The target is a DUF6894 domain-containing protein from Microvirga.

Target sequence: MPRFYIDLRSHFGTTEDPEGVELPDIATAKAEALKIAASLSGNWAHLPPQYSADIRIEIMSEDLRPLLMIPYFEIASSSLESNLLDQQM

Starting nanobody, numbered sequentially along the chain: QVQLVESGGGLVRPGGSLRLSCAASGSTIRFYDMGWYRQAPGKQRELVARISNRGSTDYADSVKGRFTISRDNAKNAVYLQMNSLKPEDTAVYYCNADTDPILGNDYWGQGTQVTVSS

The predicted pose of the binder on its target:
Amino acid sequence: MPRFYIDLRSHFGTTEDPEGVELPDIATAKAEALKIAASLSGNWAHLPPQYSADIRIEIMSEDLRPLLMIPYFEIASSSLESNLLDQQM
Amino acid sequence: QVQLVESGGGLVRPGGSLRLSCAASGSTIRFYDMGWYRQAPGKQRELVARISNRGSTDYADSVKGRFTISRDNAKNAVYLQMNSLKPEDTAVYYCNADTDPILGNDYWGQGTQVTVSS
Repeated sequence: MPRFYIDLRSHFGTTEDPEGVELPDIATAKAEALKIAASLSGNWAHLPPQYSADIRIEIMSEDLRPLLMIPYFEIASSSLESNLLDQQM
Repeated sequence: QVQLVESGGGLVRPGGSLRLSCAASGSTIRFYDMGWYRQAPGKQRELVARISNRGSTDYADSVKGRFTISRDNAKNAVYLQMNSLKPEDTAVYYCNADTDPILGNDYWGQGTQVTVSS
């Protein structure tokens, strides 16, 4: 089962995934990455927009090759979609 | 989004031992620096022990040699082994999850009471 490393990159540096996670595919790794980002994002709402817009997730292979970059607007859109679903349910 | 629940507190005599547990849910703790803080009545909350996301530990001078912080990322848990307890260790102990101080979010548990008394 492939191992993915999920790094958070920003204007202020990179928070590196110290262990990685074994997941079946990149689509599952993306879903996990968005979940992790949601837990980390509490201070992002207090940042000036030019800094928050620079936040992104990079999903890396076990060989540390970039596989997918998730930009801030997609992270933020995913969080908004989750909140709308919660309201409807 | 991270929920932290402490357990293992109680009443113990001076010289005794307790092991505190902090169970995390909602997200993985592997990205977080984890810590134990304590607050006695009328006092400021103070750091007791911290363990970085890479495993480096740091302790308050008053507990060095007596307390040991550890983490188990697979179980999504953090522990505080407290030995040679003294009355001055009496406090509510809080688990904390923290990451990048500019970007990260802080999460706190509700606390567990530790009372060291004859």

Every structure and binding outcome here is a computed prediction, with no experimental measurement behind it.

How do F31Y and I102L together rate for affinity: positive, negative or null?

Prediction: Negative, most likely. In the starting design, our first reference, CDR1's Phe31 rests against the target's Ile6, Asp17 and Ile36, and CDR3's Ile102 against its Phe12. The changes look conservative, but the variant cannot be placed reliably, so contacts offer no explanation.

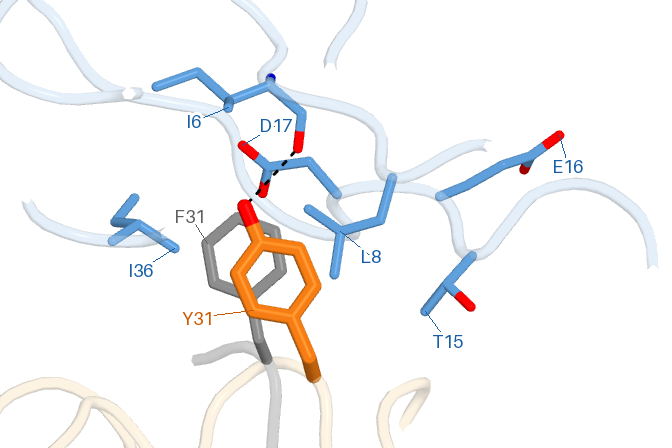
F31Y near target Ile6, Asp17 and Ile36, with the old side chain gray, the new one orange and the target blue. Throughout, dashed lines are the polar contacts of just the one model drawn; the description keeps to bonds found in a majority of the models.

Is a design with T28Y, R30N and F31Y an improvement or a regression?

Prediction: A large regression, with no trustworthy pose. In the reference, binder Thr28 touches target Ile36, and Arg30 forms a salt bridge with target Asp17. Neutral asparagine cannot keep that charge pairing, which may be part of the cost.

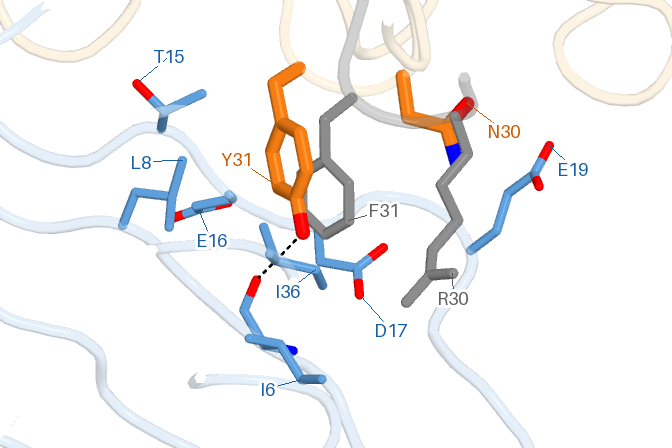
F31Y and R30N near target Asp17, Glu19 and Ile36.

Could F31Y, T99M and D100V cost the binder some grip?

Prediction: No, the grip tightens, and this becomes the reference. The pose shifts. Tyr31's hydroxyl hydrogen-bonds to the backbone of target Ile6, and its ring meets Leu8, Thr15, Asp17, Ile36 and Leu40. In CDR3, Met99 reaches target Leu8 and Thr15 as well as the Leu40 that threonine touched. Neither residue at binder position 100 makes steady contact. Fuller coverage of this largely hydrophobic patch may explain the gain, though F31Y was also in both earlier designs.

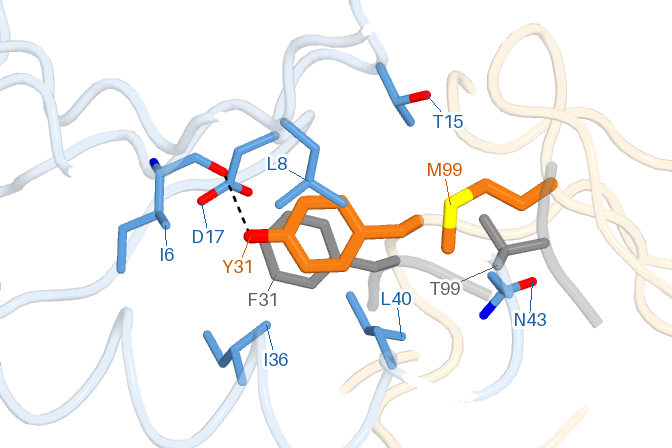
F31Y and T99M near target Ile6, Leu8, Thr15 and Leu40.

How does binding shift, if at all, with P101A, I102L and N105L?

Prediction: It shifts downward. Binder Pro101 lies against target Gly13 and Thr14, whereas alanine only grazes Phe12. Leu102 adds a backbone hydrogen bond to target Ser10, and Leu105 settles against Asn43. These gains apparently fail to offset the losses, which include Tyr31's contact with target Leu40.

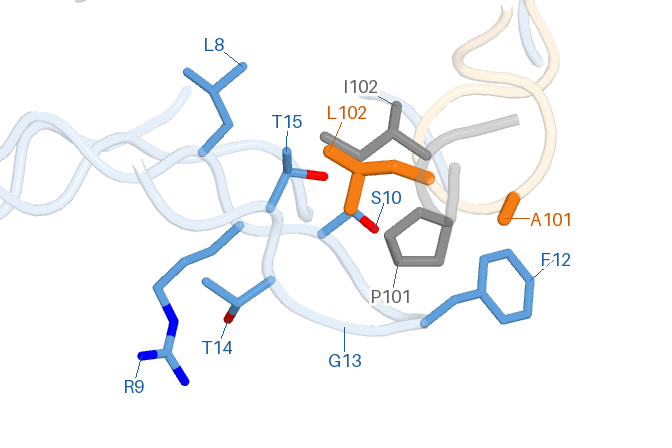
I102L and P101A near target Ser10, Phe12, Gly13 and Thr14.

Are Y32T and N105D positive, negative or null for affinity?

Prediction: Strongly negative, most likely, and the pose is uncertain. In the reference, CDR1's Tyr32 covers target Leu40 and hydrogen-bonds to Asn43. Threonine may be too short for that job, while Asp105 adds a negative charge opposite an already acidic target.

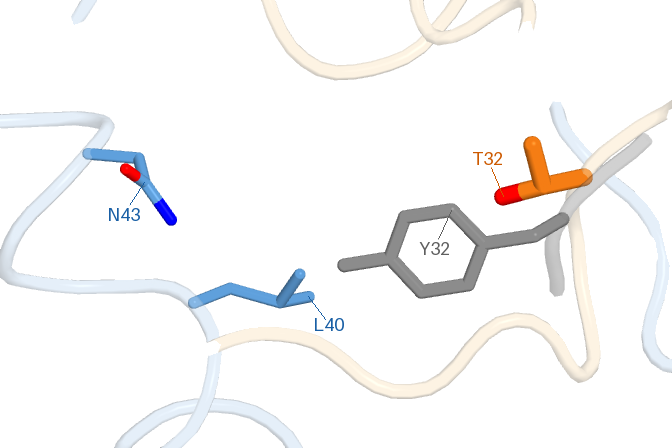
Y32T near target Leu40 and Asn43.

Do Y31W and Y32L improve on the reference or set it back?

Prediction: They set it far back. Trp31 keeps the hydrogen bond to target Ile6 and reaches Ile57, but gives up Thr15 and Asp17. Leu32 holds neither of tyrosine's target partners, Leu40 and Asn43, suggesting that hydrophobicity alone is not enough at this position.

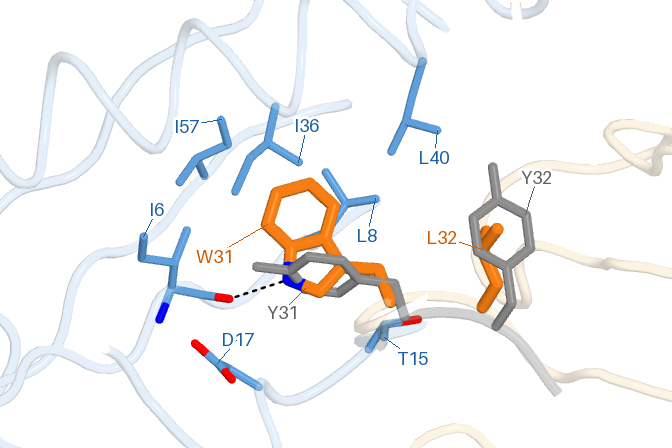
Y31W and Y32L near target Ile6, Leu40 and Ile57.

Could L103P and N105L loosen the binder's hold?

Prediction: No, the hold tightens, giving a new reference. Pro103 keeps leucine's contact with target Phe12 and adds a backbone hydrogen bond to His46. Leu105, like the asparagine before it, only skims the target. Binder Val100 gains a backbone hydrogen bond to target Thr15, so proline may be stiffening CDR3 in a useful shape.

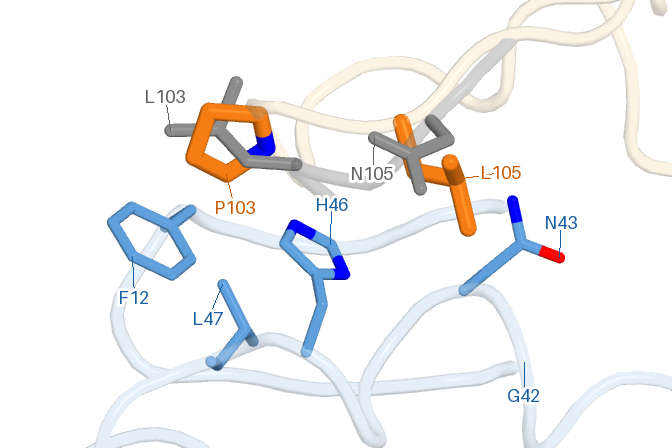
L103P and N105L near target Phe12, Asn43 and His46.

Which way does binding move with Y31F, I102Y and L105I?

Prediction: Sharply downward. Tyr102 makes firmer contact with target Ser10 and Ile55, and Ile105 with Asn43. Phe31, however, lacks the hydroxyl that bonds to target Ile6 and also loses Leu40. That missing anchor is a plausible cause, although the other changes may contribute.

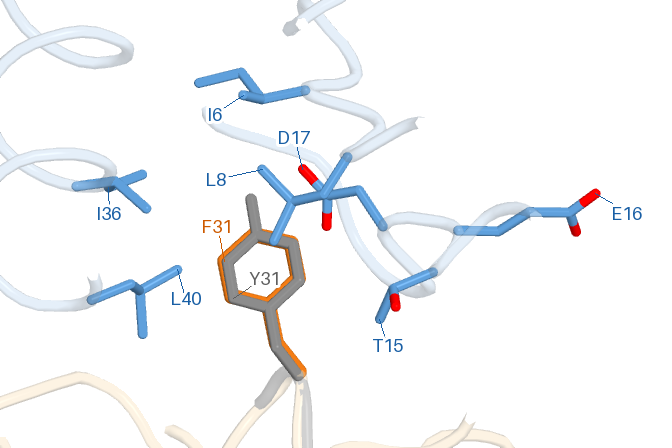
Y31F near target Ile6, Leu8 and Leu40.

How would you rate P101F with G104Q for affinity?

Prediction: Negative, most likely. Phe101 trades proline's contacts along target Phe12 to Thr15 for Leu8, Arg9, Ser10 and Trp44. Gln104 brushes target Leu47, where glycine brushed His46. Binder Val100 loses its backbone bond to Thr15, suggesting that the bulky ring displaces the loop.

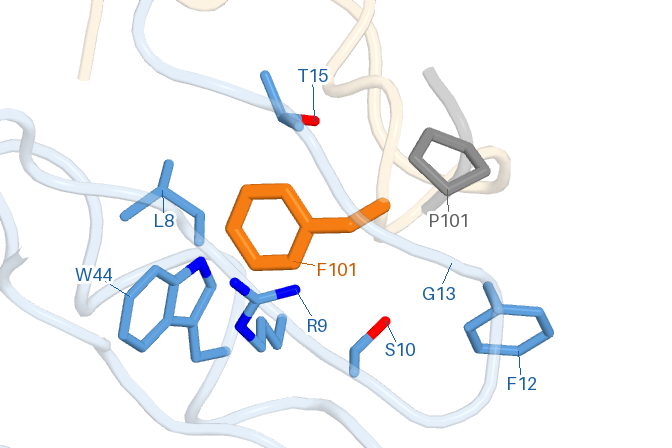
P101F near target Leu8, Arg9, Ser10 and Trp44.

Is the S27R, Y31N and R54Y design a step forward or back?

Prediction: A big step back, with no dependable pose. The changes remove Ser27's hydroxyl, which bonds to target Ser39, the ring of Tyr31, and the charge that pairs CDR2's Arg54 with target Glu16. Any of these could matter.

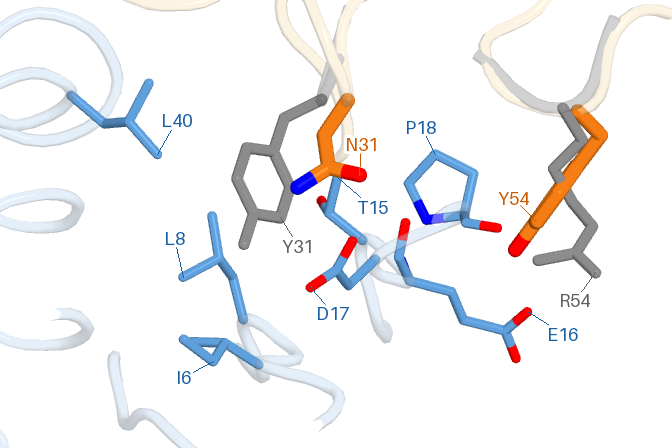
Y31N and R54Y, laid onto the reference pose, near target Ile6, Glu16 and Asp17.

Might Y31W, M99L and P101L weaken the grip?

Prediction: Yes, the grip loosens. This time Trp31 retains all of tyrosine's target partners. Leu99 gains target Trp44 but loses Leu8 and Asn43, and Leu101 leaves the Phe12 to Thr15 stretch for Leu8, Arg9 and Ser10. The CDR3 changes are therefore the likelier cause.

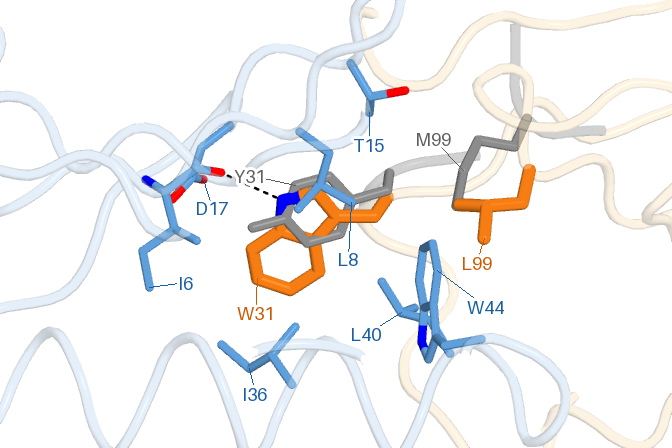
Y31W and M99L near target Ile6, Leu8, Leu40 and Trp44.

What do M99T and P101G do to binding?

Prediction: They shift it downward. Threonine gives up methionine's hold on target Leu8 and Leu40 and only grazes Asn43. Gly101 bonds to target Ser10 through its backbone but loses proline's packing. Smaller residues probably leave this surface underfilled.

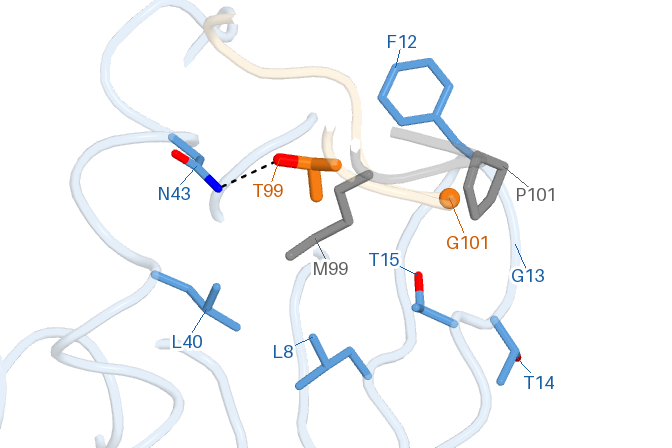
P101G and M99T near target Leu8, Phe12, Thr15 and Leu40.

Do S27G and G104Y count as positive, negative or null?

Prediction: Negative, most likely. Gly27 loses serine's hydrogen bond to target Ser39. Tyr104 finds target Leu47, but neighboring Pro103 loses its bond to His46. The new ring's contact seems too little compensation.

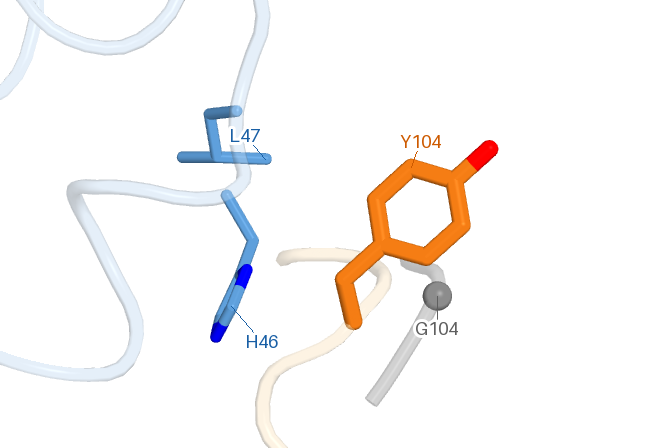
G104Y near target His46 and Leu47.

Is pairing P101A with G104L an improvement or a regression?

Prediction: An improvement, and the new reference. Ala101 nestles against target Leu8, Arg9 and Thr14, with backbone hydrogen bonds to Ser10 and Thr15. Unlike proline, it has a backbone NH to donate. Leu104 reaches target Pro48 and Tyr51, a hydrophobic surface that glycine left unused. Binder Tyr31 also gains a hydrogen bond to Asp17, while Tyr32 lets go of Asn43. P101A appeared in a weaker design earlier, so its value probably depends on the surrounding loop.

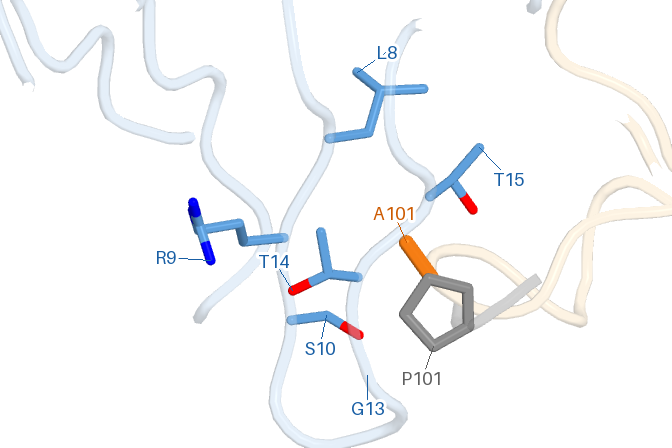
P101A, with the old binder laid onto the new pose, near target Leu8, Arg9, Ser10 and Thr15.

Could Y32F and M99K cost the binder some of its hold?

Prediction: Yes, a great deal. Phe32 still covers target Leu40, but Lys99 keeps none of methionine's contacts with Leu8, Thr15 and Leu40. Binder Val100 and Ala101 lose contacts too. A charged amine suits this greasy patch poorly, making lysine the main suspect.

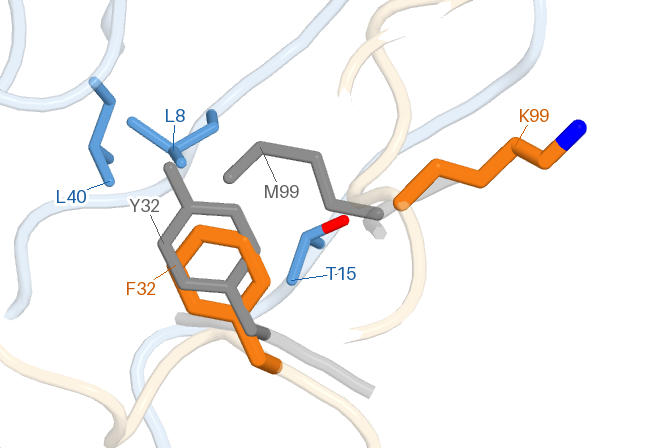
M99K and Y32F near target Leu8, Thr15 and Leu40.

Does binding shift with G26Q and I102V?

Prediction: It stays about the same, and the reference stands. Gln26, like glycine, only skims target Ser39, and Val102 keeps isoleucine's contacts with Trp44 and Ile55. Binder Ser27 loses Ser39 while Tyr31 regains Leu40, and such exchanges may cancel out.

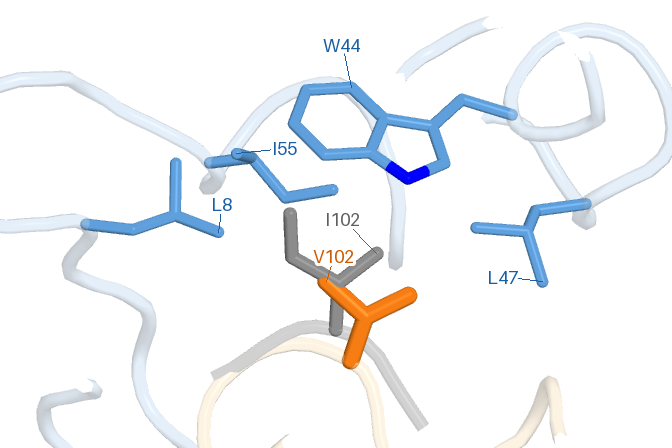
I102V near target Trp44 and Ile55.

The best design carries F31Y, T99M, D100V, P101A, L103P, G104L and N105L. It is predicted to bind far better than the starting nanobody, with a confidently modelled interface.

Final sequence: QVQLVESGGGLVRPGGSLRLSCAASGSTIRYYDMGWYRQAPGKQRELVARISNRGSTDYADSVKGRFTISRDNAKNAVYLQMNSLKPEDTAVYYCNADMVAIPLLDYWGQGTQVTVSS

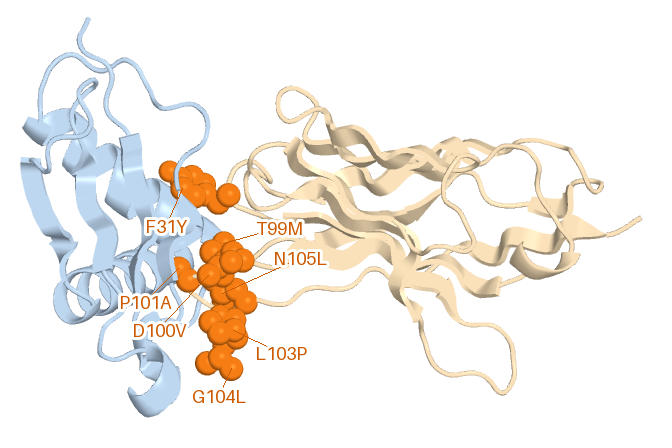
The final complex, with the target pale blue, the binder pale orange and the changed side chains as orange spheres.

The predictions favor a binder that covers the target's Leu8, Thr15, Ile36 and Leu40, using a hydrogen-bonding aromatic at position 31, tyrosine at 32 and a long, uncharged methionine at 99. In CDR3, they favor backbone bonds to target Ser10 and Thr15, alanine at 101 alongside proline at 103, isoleucine or valine at 102 against Trp44 and Ile55, and leucine at 104 against Pro48 and Tyr51. The binder's Arg30 and Arg54 complement the target's acidic Asp17 and Glu16.

They disfavor designs that drop those arginines, remove the ring at 31 or 32, put a shorter or charged residue at 99, or crowd 101 with a large side chain. Since the changes all came in groups, these preferences are best supported in the combinations tried.